# Reading a minibinder's interface with a Rothia protein

The surface this binder covers combines a helical face rich in nonpolar side chains, a strand and loops bearing acidic groups, and several arginines. It belongs to a nucleotidyltransferase domain-containing protein from Rothia, and the binder is a helical miniprotein of 65 residues.

Target sequence: MTASADSLRLQKLIADNSDAIGAIFRKYGATNPRLFGSVARGDAHAQSDIDIMVDIDDTKGATIMKLAGISESLRRLLGIRVDVVTPTVLREKISAEAKKDLVTIC

Starting binder: QSEEEEYRAFRRYLFRRFEKSVRKNGLDDEIFKKFKFYMKEIEKAKNAEEREKIGEEVFESFLNQ

Modelled complex:
């Protein structure tokens, strides 16, 4: 399947900002970032969100607050909506669907 | 940063997750009332710890669907 122009544009935006994106993940203790969803699959359109899965240490609490902080920081950096999740806040079925698309970044 | 910025980020995150759930599953009056109730409780929360606990309930109730 050939990736859509919007998917390529969004993937390039991520690659071009890799250092700043990495710094945001480190600030919140997030690791192993990977794309999923339409951008990772190559079927994104002009209004698509960027979907990113990260690992966060759930034993330290404040997981949702951290995900929110990362999402807001990335939105401000990239100028687009970024949906950031961790496997532990997703239902098993939804997590399995997302895991089929994963593309490691940063 | 500030508690106000942290609160707004938290609120925006939950609204975005809810929006995604609605696109996938649809919206009805009971789902909307339940979400509005939780968002009011988050507004009333005394600190970030209390907001996090309410956020966990939101995910348990319908955002992990």
């Amino acid at each position: 399947m050939t990736a859509s122009a919007d998917s390529l544009r969004l993937q390039k935006l991520i690659a071009d900002n890799s250092d700043a994106i990495g710094a945001i993940f480190r600030k919140y203790g997030a690791t192993n970032p990977r794309l999923f969803g339409s951008v990772a699959r190559g079927d994104a359109h002009a209004q698509s969100d960027i979907d990113i899965m990260v690992d966060i240490d759930d034993t330290k609490g404040a997981t949702i607050m951290k995900l929110a902080g990362i999402s807001e920081s990335l939105r401000r950096l990239l100028g687009i909506r970024v949906d950031v999740v961790t496997p532990t806040v997703l239902r098993e079925k939804i997590s399995a669907e997302a895991k089929k698309d994963l593309v490691t970044i940063c | 940063q500030s508690e106000e910025e942290e609160y707004r980020a938290f609120r925006r995150y939950l609204f975005r997750r809810f929006e995604k759930s609605v696109r996938k599953n649809g919206l009805d009056d009971e789902i909307f009332k339940k979400f509005k109730f939780y968002m009011k409780e988050i507004e009333k929360a005394k600190n970030a710890e209390e907001r996090e606990k309410i956020g966990e309930e939101v995910f348990e109730s319908f955002l992990n669907q």

All structures and binding effects here come from computation, with no measurement behind them. Each round mutates the reference, meaning the best design so far. Mutations always refer to the binder.

## The tail and the edge of the site

Problem 1. I can only afford variants predicted to improve binding. Does Glu56Asp with Gln65Val qualify?

Solution. It doesn't; predicted binding goes down. Residue 56 only grazes target Ile64 in either form, while Val65 gives up glutamine's faint contact with target Arg91 and Ile94. Binder Asn64 also loses its hydrogen bond to the target's Val89 backbone, so a loosened tail may be responsible.

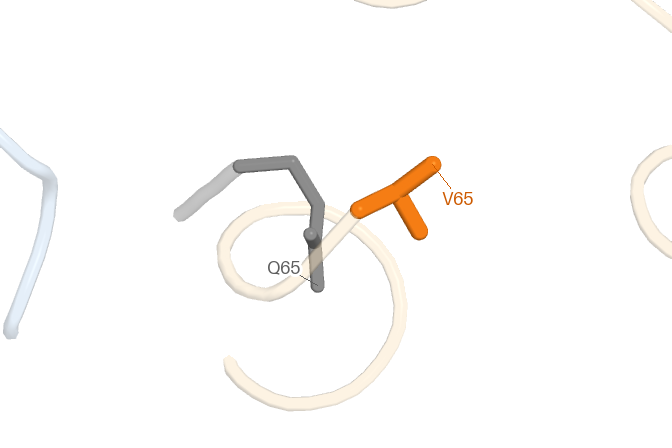
Gln65Val, with the old side chain overlaid in gray and the new in orange; target residues, blue in close-ups, are too distant to appear. Each close-up shows one of several predicted models, with close polar atoms joined by dashes; the text goes by what most predictions agree on, which may be fewer bonds.

Problem 2. Tighter or looser predicted binding after Phe10Gln, Phe59Tyr and Gln65Arg?

Solution. Much looser. Phe10 in helix 1 lies against target Ile64 and Met65, whereas polar Gln10 keeps only Ile64. Tyr59 in helix 3 trades target Val89 for Leu90 and a hydrogen bond to Glu92, and Arg65 merely brushes target Lys93. Binder Tyr13 loses packing too, suggesting that new polar contacts cannot repay a disturbed nonpolar patch.

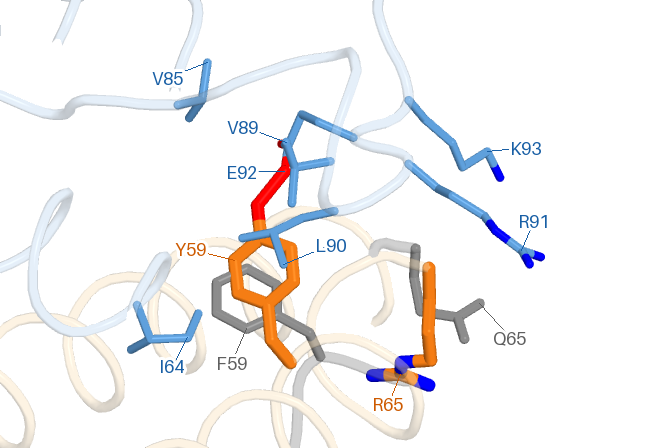
Phe59Tyr and Gln65Arg near target Ile64, Val89, Leu90, Glu92 and Lys93.

## Helix 1 and the target's helix and strand

Problem 3. True or false: Arg16Asn with Lys24Arg makes a weaker binder in the model.

Solution. False, it makes a stronger one. Arg16 puts a positive charge beside target Arg81; neutral Asn16 keeps the contact without the repulsion, a plausible source of the gain. Residue 24 stays peripheral, near target Ile94, though neither mutation is tested alone. Both enter the reference.

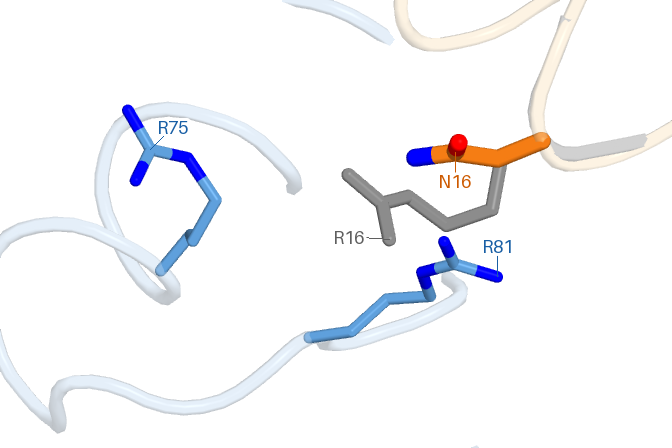
Arg16Asn beside target Arg75 and Arg81.

Problem 4. Would you kindly say whether Tyr13Phe with Glu52Asp is predicted to improve on the reference?

Solution. No, it is a large step backward. Phe13 still rests on target Ile64, Leu67, Ala68 and Ser71, but without the hydroxyl it loses the hydrogen bond to the Val84 backbone. Asp52 preserves glutamate's hydrogen bonds to the backbone of target Thr63, Ile64 and Met65. The missing hydroxyl is the likelier culprit, although the shorter acid may also cost something.

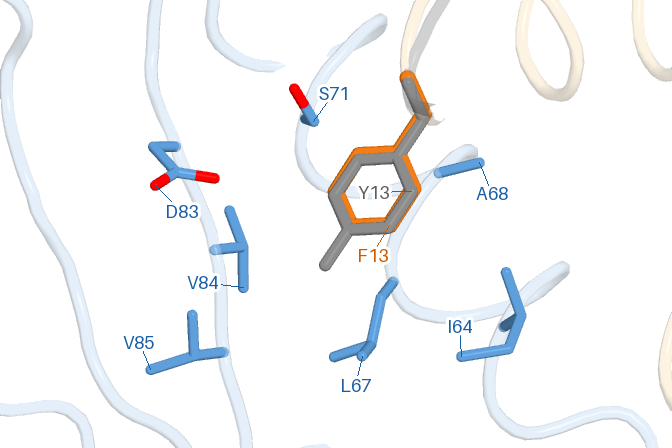
Tyr13Phe among target Ile64, Leu67, Ala68, Ser71 and Val84.

Problem 5. True or false: Phe10Tyr with Arg17Asn changes predicted binding very little.

Solution. False; it deteriorates sharply. Tyr10 keeps the ring's contacts with target Ile64 and Met65. Short, neutral Asn17, however, loses arginine's salt bridge to target Asp83, and binder Lys20 lets go of target Asp49. This acidic cluster probably needs long, positive partners.

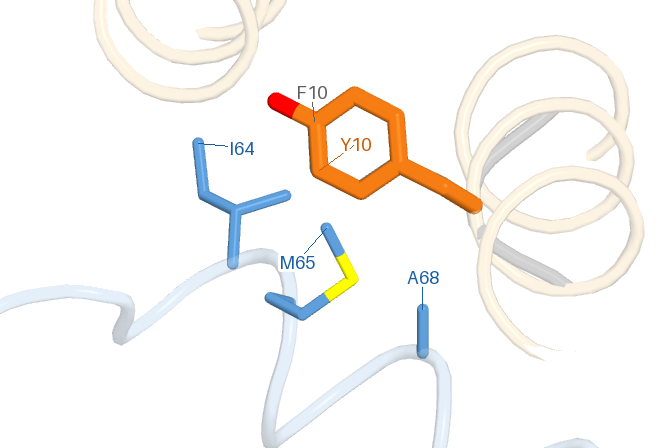
Phe10Tyr against target Ile64, Met65 and Ala68.

Problem 6. Before I order Phe10Leu, Asn16Glu and Arg24Tyr together, are they expected to hurt binding?

Solution. Yes, badly. Leu10 keeps target Met65 and swaps Ile64 for Ala68, while binder Tyr13 also leaves Ile64. Glu16 touches target Arg81 without forming a salt bridge, and Tyr24 has no lasting partner. The contacts single out no cause, though extra negative charge near the target's aspartates could be unfavorable.

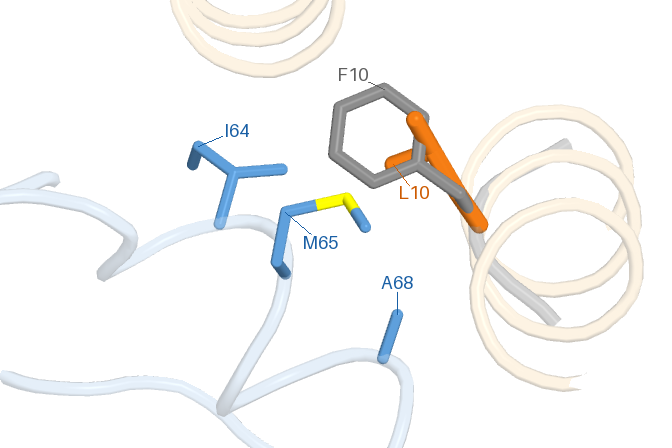
Phe10Leu with target Ile64, Met65 and Ala68.

## Both helices around target Ile64 and Met65

Problem 7. My budget covers only predicted improvements. Does Glu19Trp with Glu52Met qualify?

Solution. It doesn't; modelled binding falls steeply. Trp19 abandons the salt bridge to target Arg81. Met52 touches target Gly61, Ala62 and Met65 but loses the backbone hydrogen bonds. Exposed amide groups at the start of a helix suit a carboxylate, and methionine seems a poor substitute. Either loss could matter.

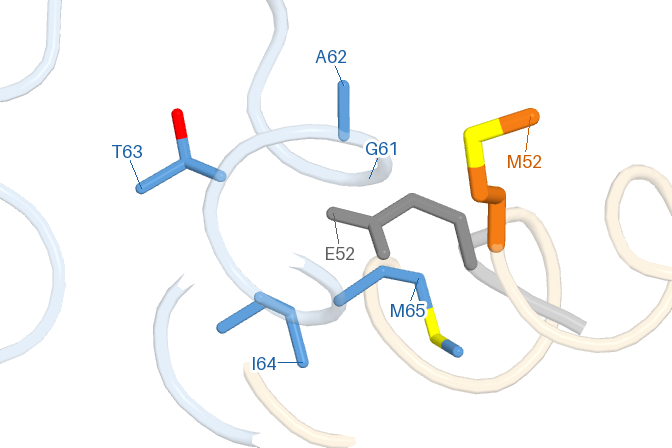
Glu52Met beside target Gly61 through Met65.

Problem 8. Is binding predicted to be tighter or looser after Phe10Lys, Arg17Lys and Asn64Lys?

Solution. Far looser, and the model cannot place the binder reliably, so the new contacts are unknown. The mutations put a charge where Phe10 meets nonpolar target residues, replace the arginine paired with target Asp83, and remove the asparagine that hydrogen bonds to target Arg91. Any of these could contribute.

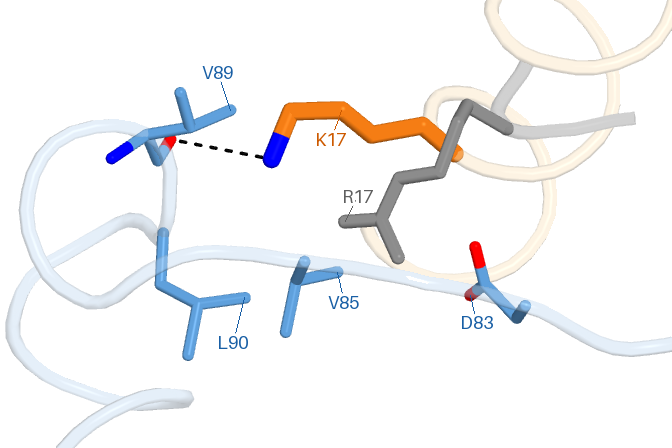
Arg17Lys near target Asp83, Val85, Val89 and Leu90.

Problem 9. True or false: Gln1Pro, Phe10Leu and Glu56Arg together weaken predicted binding.

Solution. False, they strengthen it. Arg56 in helix 3 keeps glutamate's contact with target Ile64, reaches Val89 and forms a salt bridge with Asp58, making the charge reversal an attractive explanation. Pro1 only skims target Lys27 and Tyr28. Leu10 sits on target Met65 and Ala68 as in round 6, so leucine evidently can belong to an improved design. All three are carried forward.

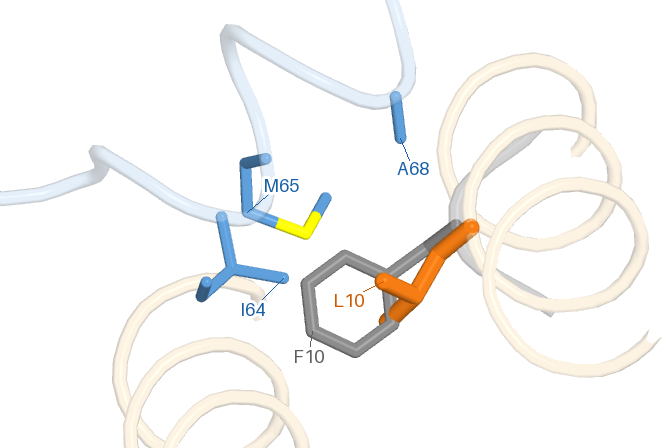
Phe10Leu facing target Ile64, Met65 and Ala68.

Problem 10. Could you tell me whether Ala9Ile with Asn64Val is predicted to beat the reference?

Solution. No, it is a step backward. Ile9 adds target Met65 and Ala68 to alanine's contact with Glu72, but binder Leu10 loses Ala68. In the tail, Val64 forfeits asparagine's hydrogen bonds to the target's Val89 and Arg91 backbone and only grazes Lys93. More nonpolar bulk apparently fails to compensate for that polar attachment.

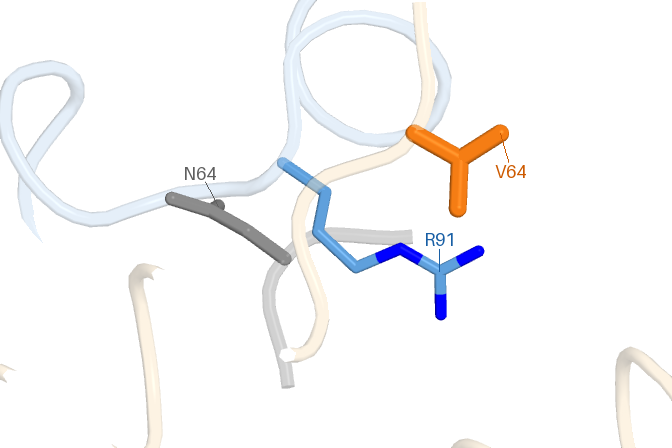
Asn64Val near target Arg91, with the old binder laid onto the new pose.

Problem 11. True or false: Leu14Lys with Phe59Tyr leaves predicted binding almost unchanged.

Solution. False; it worsens greatly, and no dependable pose emerges. Leu14 has no steady target partner, so lysine might disrupt the binder's own packing. Phe59 rests on target Ile64, Val89 and Leu90, where a hydroxyl may be awkward. Tyr59 also accompanies the heavy loss in round 2, though never as the sole mutation.

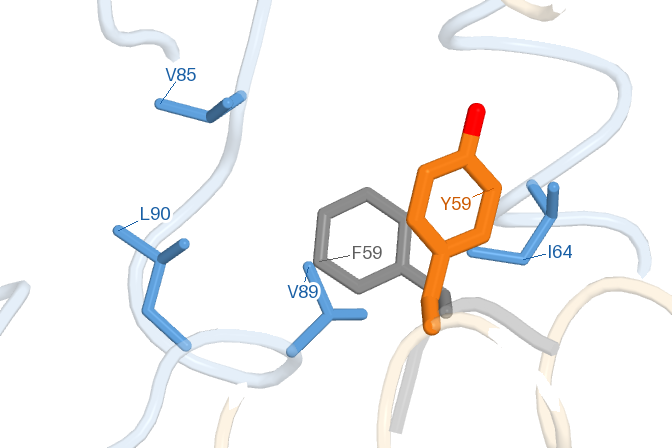
Phe59Tyr laid onto the earlier pose, near target Ile64, Val85, Val89 and Leu90.

## The rim and the center of the patch

Problem 12. Before Glu6Lys, Ala48Ser and Leu63Phe go on the order sheet, does the combination hurt predicted binding?

Solution. No, it helps. Residues 6 and 48 just brush target Met65 before and after, and Phe63 gains a faint contact with target Ile94. Binder Glu52 even loses its packing on target Met65. These contacts do not explain the gain. The variant becomes the reference.

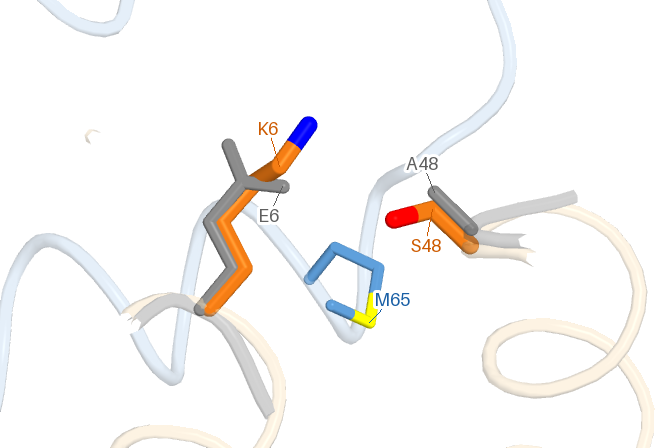
Ala48Ser and Glu6Lys around target Met65.

Problem 13. I am paying only for predicted gains. Do Arg12Tyr, Tyr13Met and Ser48Phe qualify as a set?

Solution. They don't; expected binding drops a long way. Tyr12 escapes the repulsion from target Arg75 and hydrogen bonds to the Val82 backbone, but surrenders the Glu72 salt bridge. Phe48 reaches target Gly61 and Ala62. Met13 touches target Ile64 and Ala68 while losing Leu67, Ser71 and the Val84 hydrogen bond, which again suggests that tyrosine's role is hard to replace.

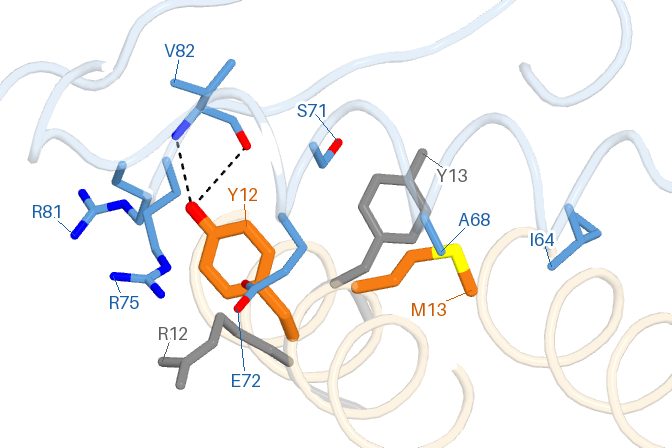
Arg12Tyr and Tyr13Met with target Ile64, Ala68, Ser71, Glu72, Arg75 and Val82.

Problem 14. Tighter or looser in the model after Leu10Lys, Tyr13Leu and Glu60Gln?

Solution. Much looser, with the binder's placement too uncertain to read. Lysine brings charge to the position facing target Met65 and Ala68, and leucine has no hydroxyl for target Val84. Both seem likelier causes than the loss of Glu60, which hardly reaches target Arg91.

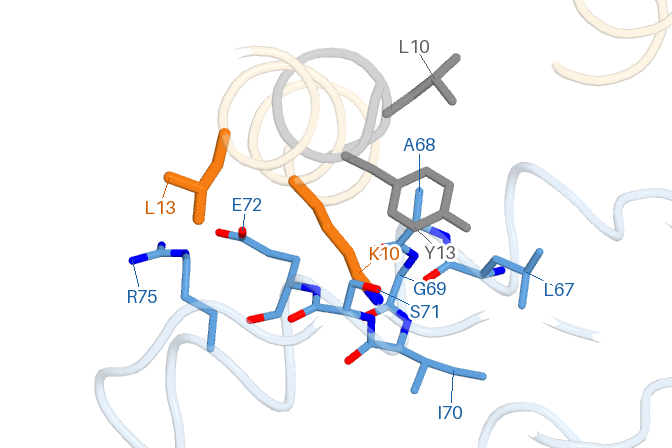
Tyr13Leu and Leu10Lys laid onto the earlier pose, along target Leu67 through Glu72 and Arg75.

Problem 15. True or false: Lys6Trp, Arg51Met and Glu52Phe give a weaker predicted binder.

Solution. True, it is weaker. Trp6 builds a faint contact into packing on target Tyr28 and Met65, while residue 51 stays marginal. Phe52 touches target Ala62 and Met65 but loses the backbone hydrogen bonds. The pose shifts, and binder Arg56 parts from target Asp58, suggesting that Glu52 helps hold helix 3 in place.

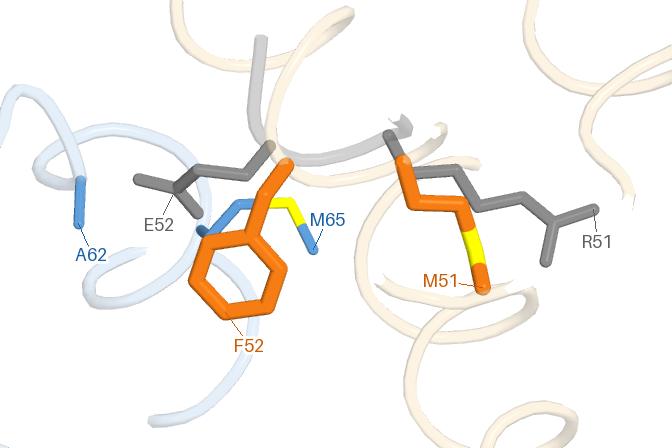
Glu52Phe and Arg51Met near target Ala62 and Met65, with the old binder laid onto the new pose.

Problem 16. Would you let me know whether Leu10Ile, Arg17Tyr and Phe63Glu are predicted to improve on the reference?

Solution. No, they are a step backward. Ile10 keeps leucine's contacts with target Met65 and Ala68, but Tyr17 loses the bridge to target Asp83. Glu63 gains a salt bridge with target Arg91 as binder Asn64 loses backbone hydrogen bonds to that loop. The new ion pair seems not to cover the losses.

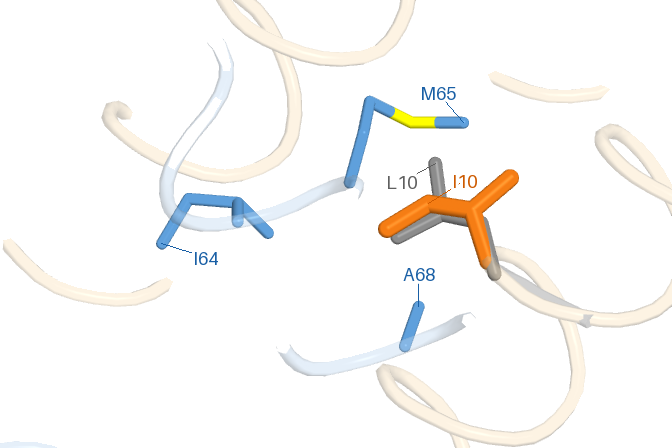
Leu10Ile next to target Ile64, Met65 and Ala68.

## The whole interface

The best design is the reference from round 12, carrying Gln1Pro, Glu6Lys, Phe10Leu, Arg16Asn, Lys24Arg, Ala48Ser, Glu56Arg and Leu63Phe. It is predicted to bind far better than the start, with a confidently modelled interface.

Final binder: PSEEEKYRALRRYLFNRFEKSVRRNGLDDEIFKKFKFYMKEIEKAKNSEEREKIGREVFESFFNQ

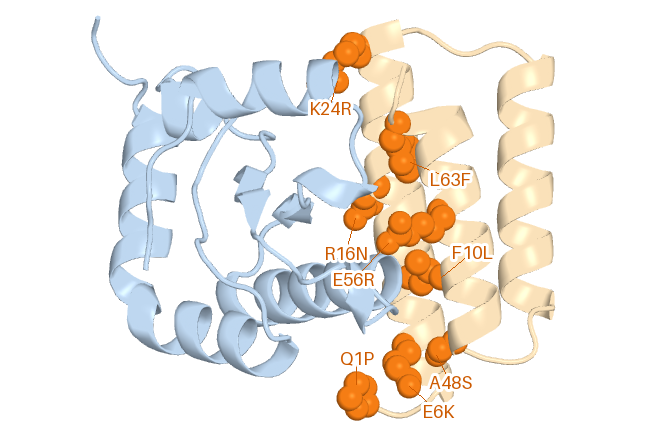
The final complex, with the target pale blue, the binder pale orange and side chains that differ from the start as orange spheres.

Because mutations come in groups, each preference is an inference. At the center, the predictions favor binder Tyr13, whose ring lies on the target's helix while its hydroxyl reaches the Val84 backbone. They favor nonpolar side chains at binder positions 10 and 59, here leucine on target Met65 and Ala68 and phenylalanine on target Ile64 and Val89.

Around that center, they favor matched charges: binder Arg17 and Lys20 at the acidic cluster around target Asp83, Arg56 at target Asp58, Arg12 at target Glu72 and Glu19 at target Arg81, with neutral Asn16 alongside. Binder Glu52 and Asn64 supply hydrogen bonds to exposed target backbone.

The predictions argue against replacing Tyr13 or Arg17, putting lysine or glutamine at binder position 10 or tyrosine at 59, and exchanging the backbone-binding side chains for nonpolar bulk.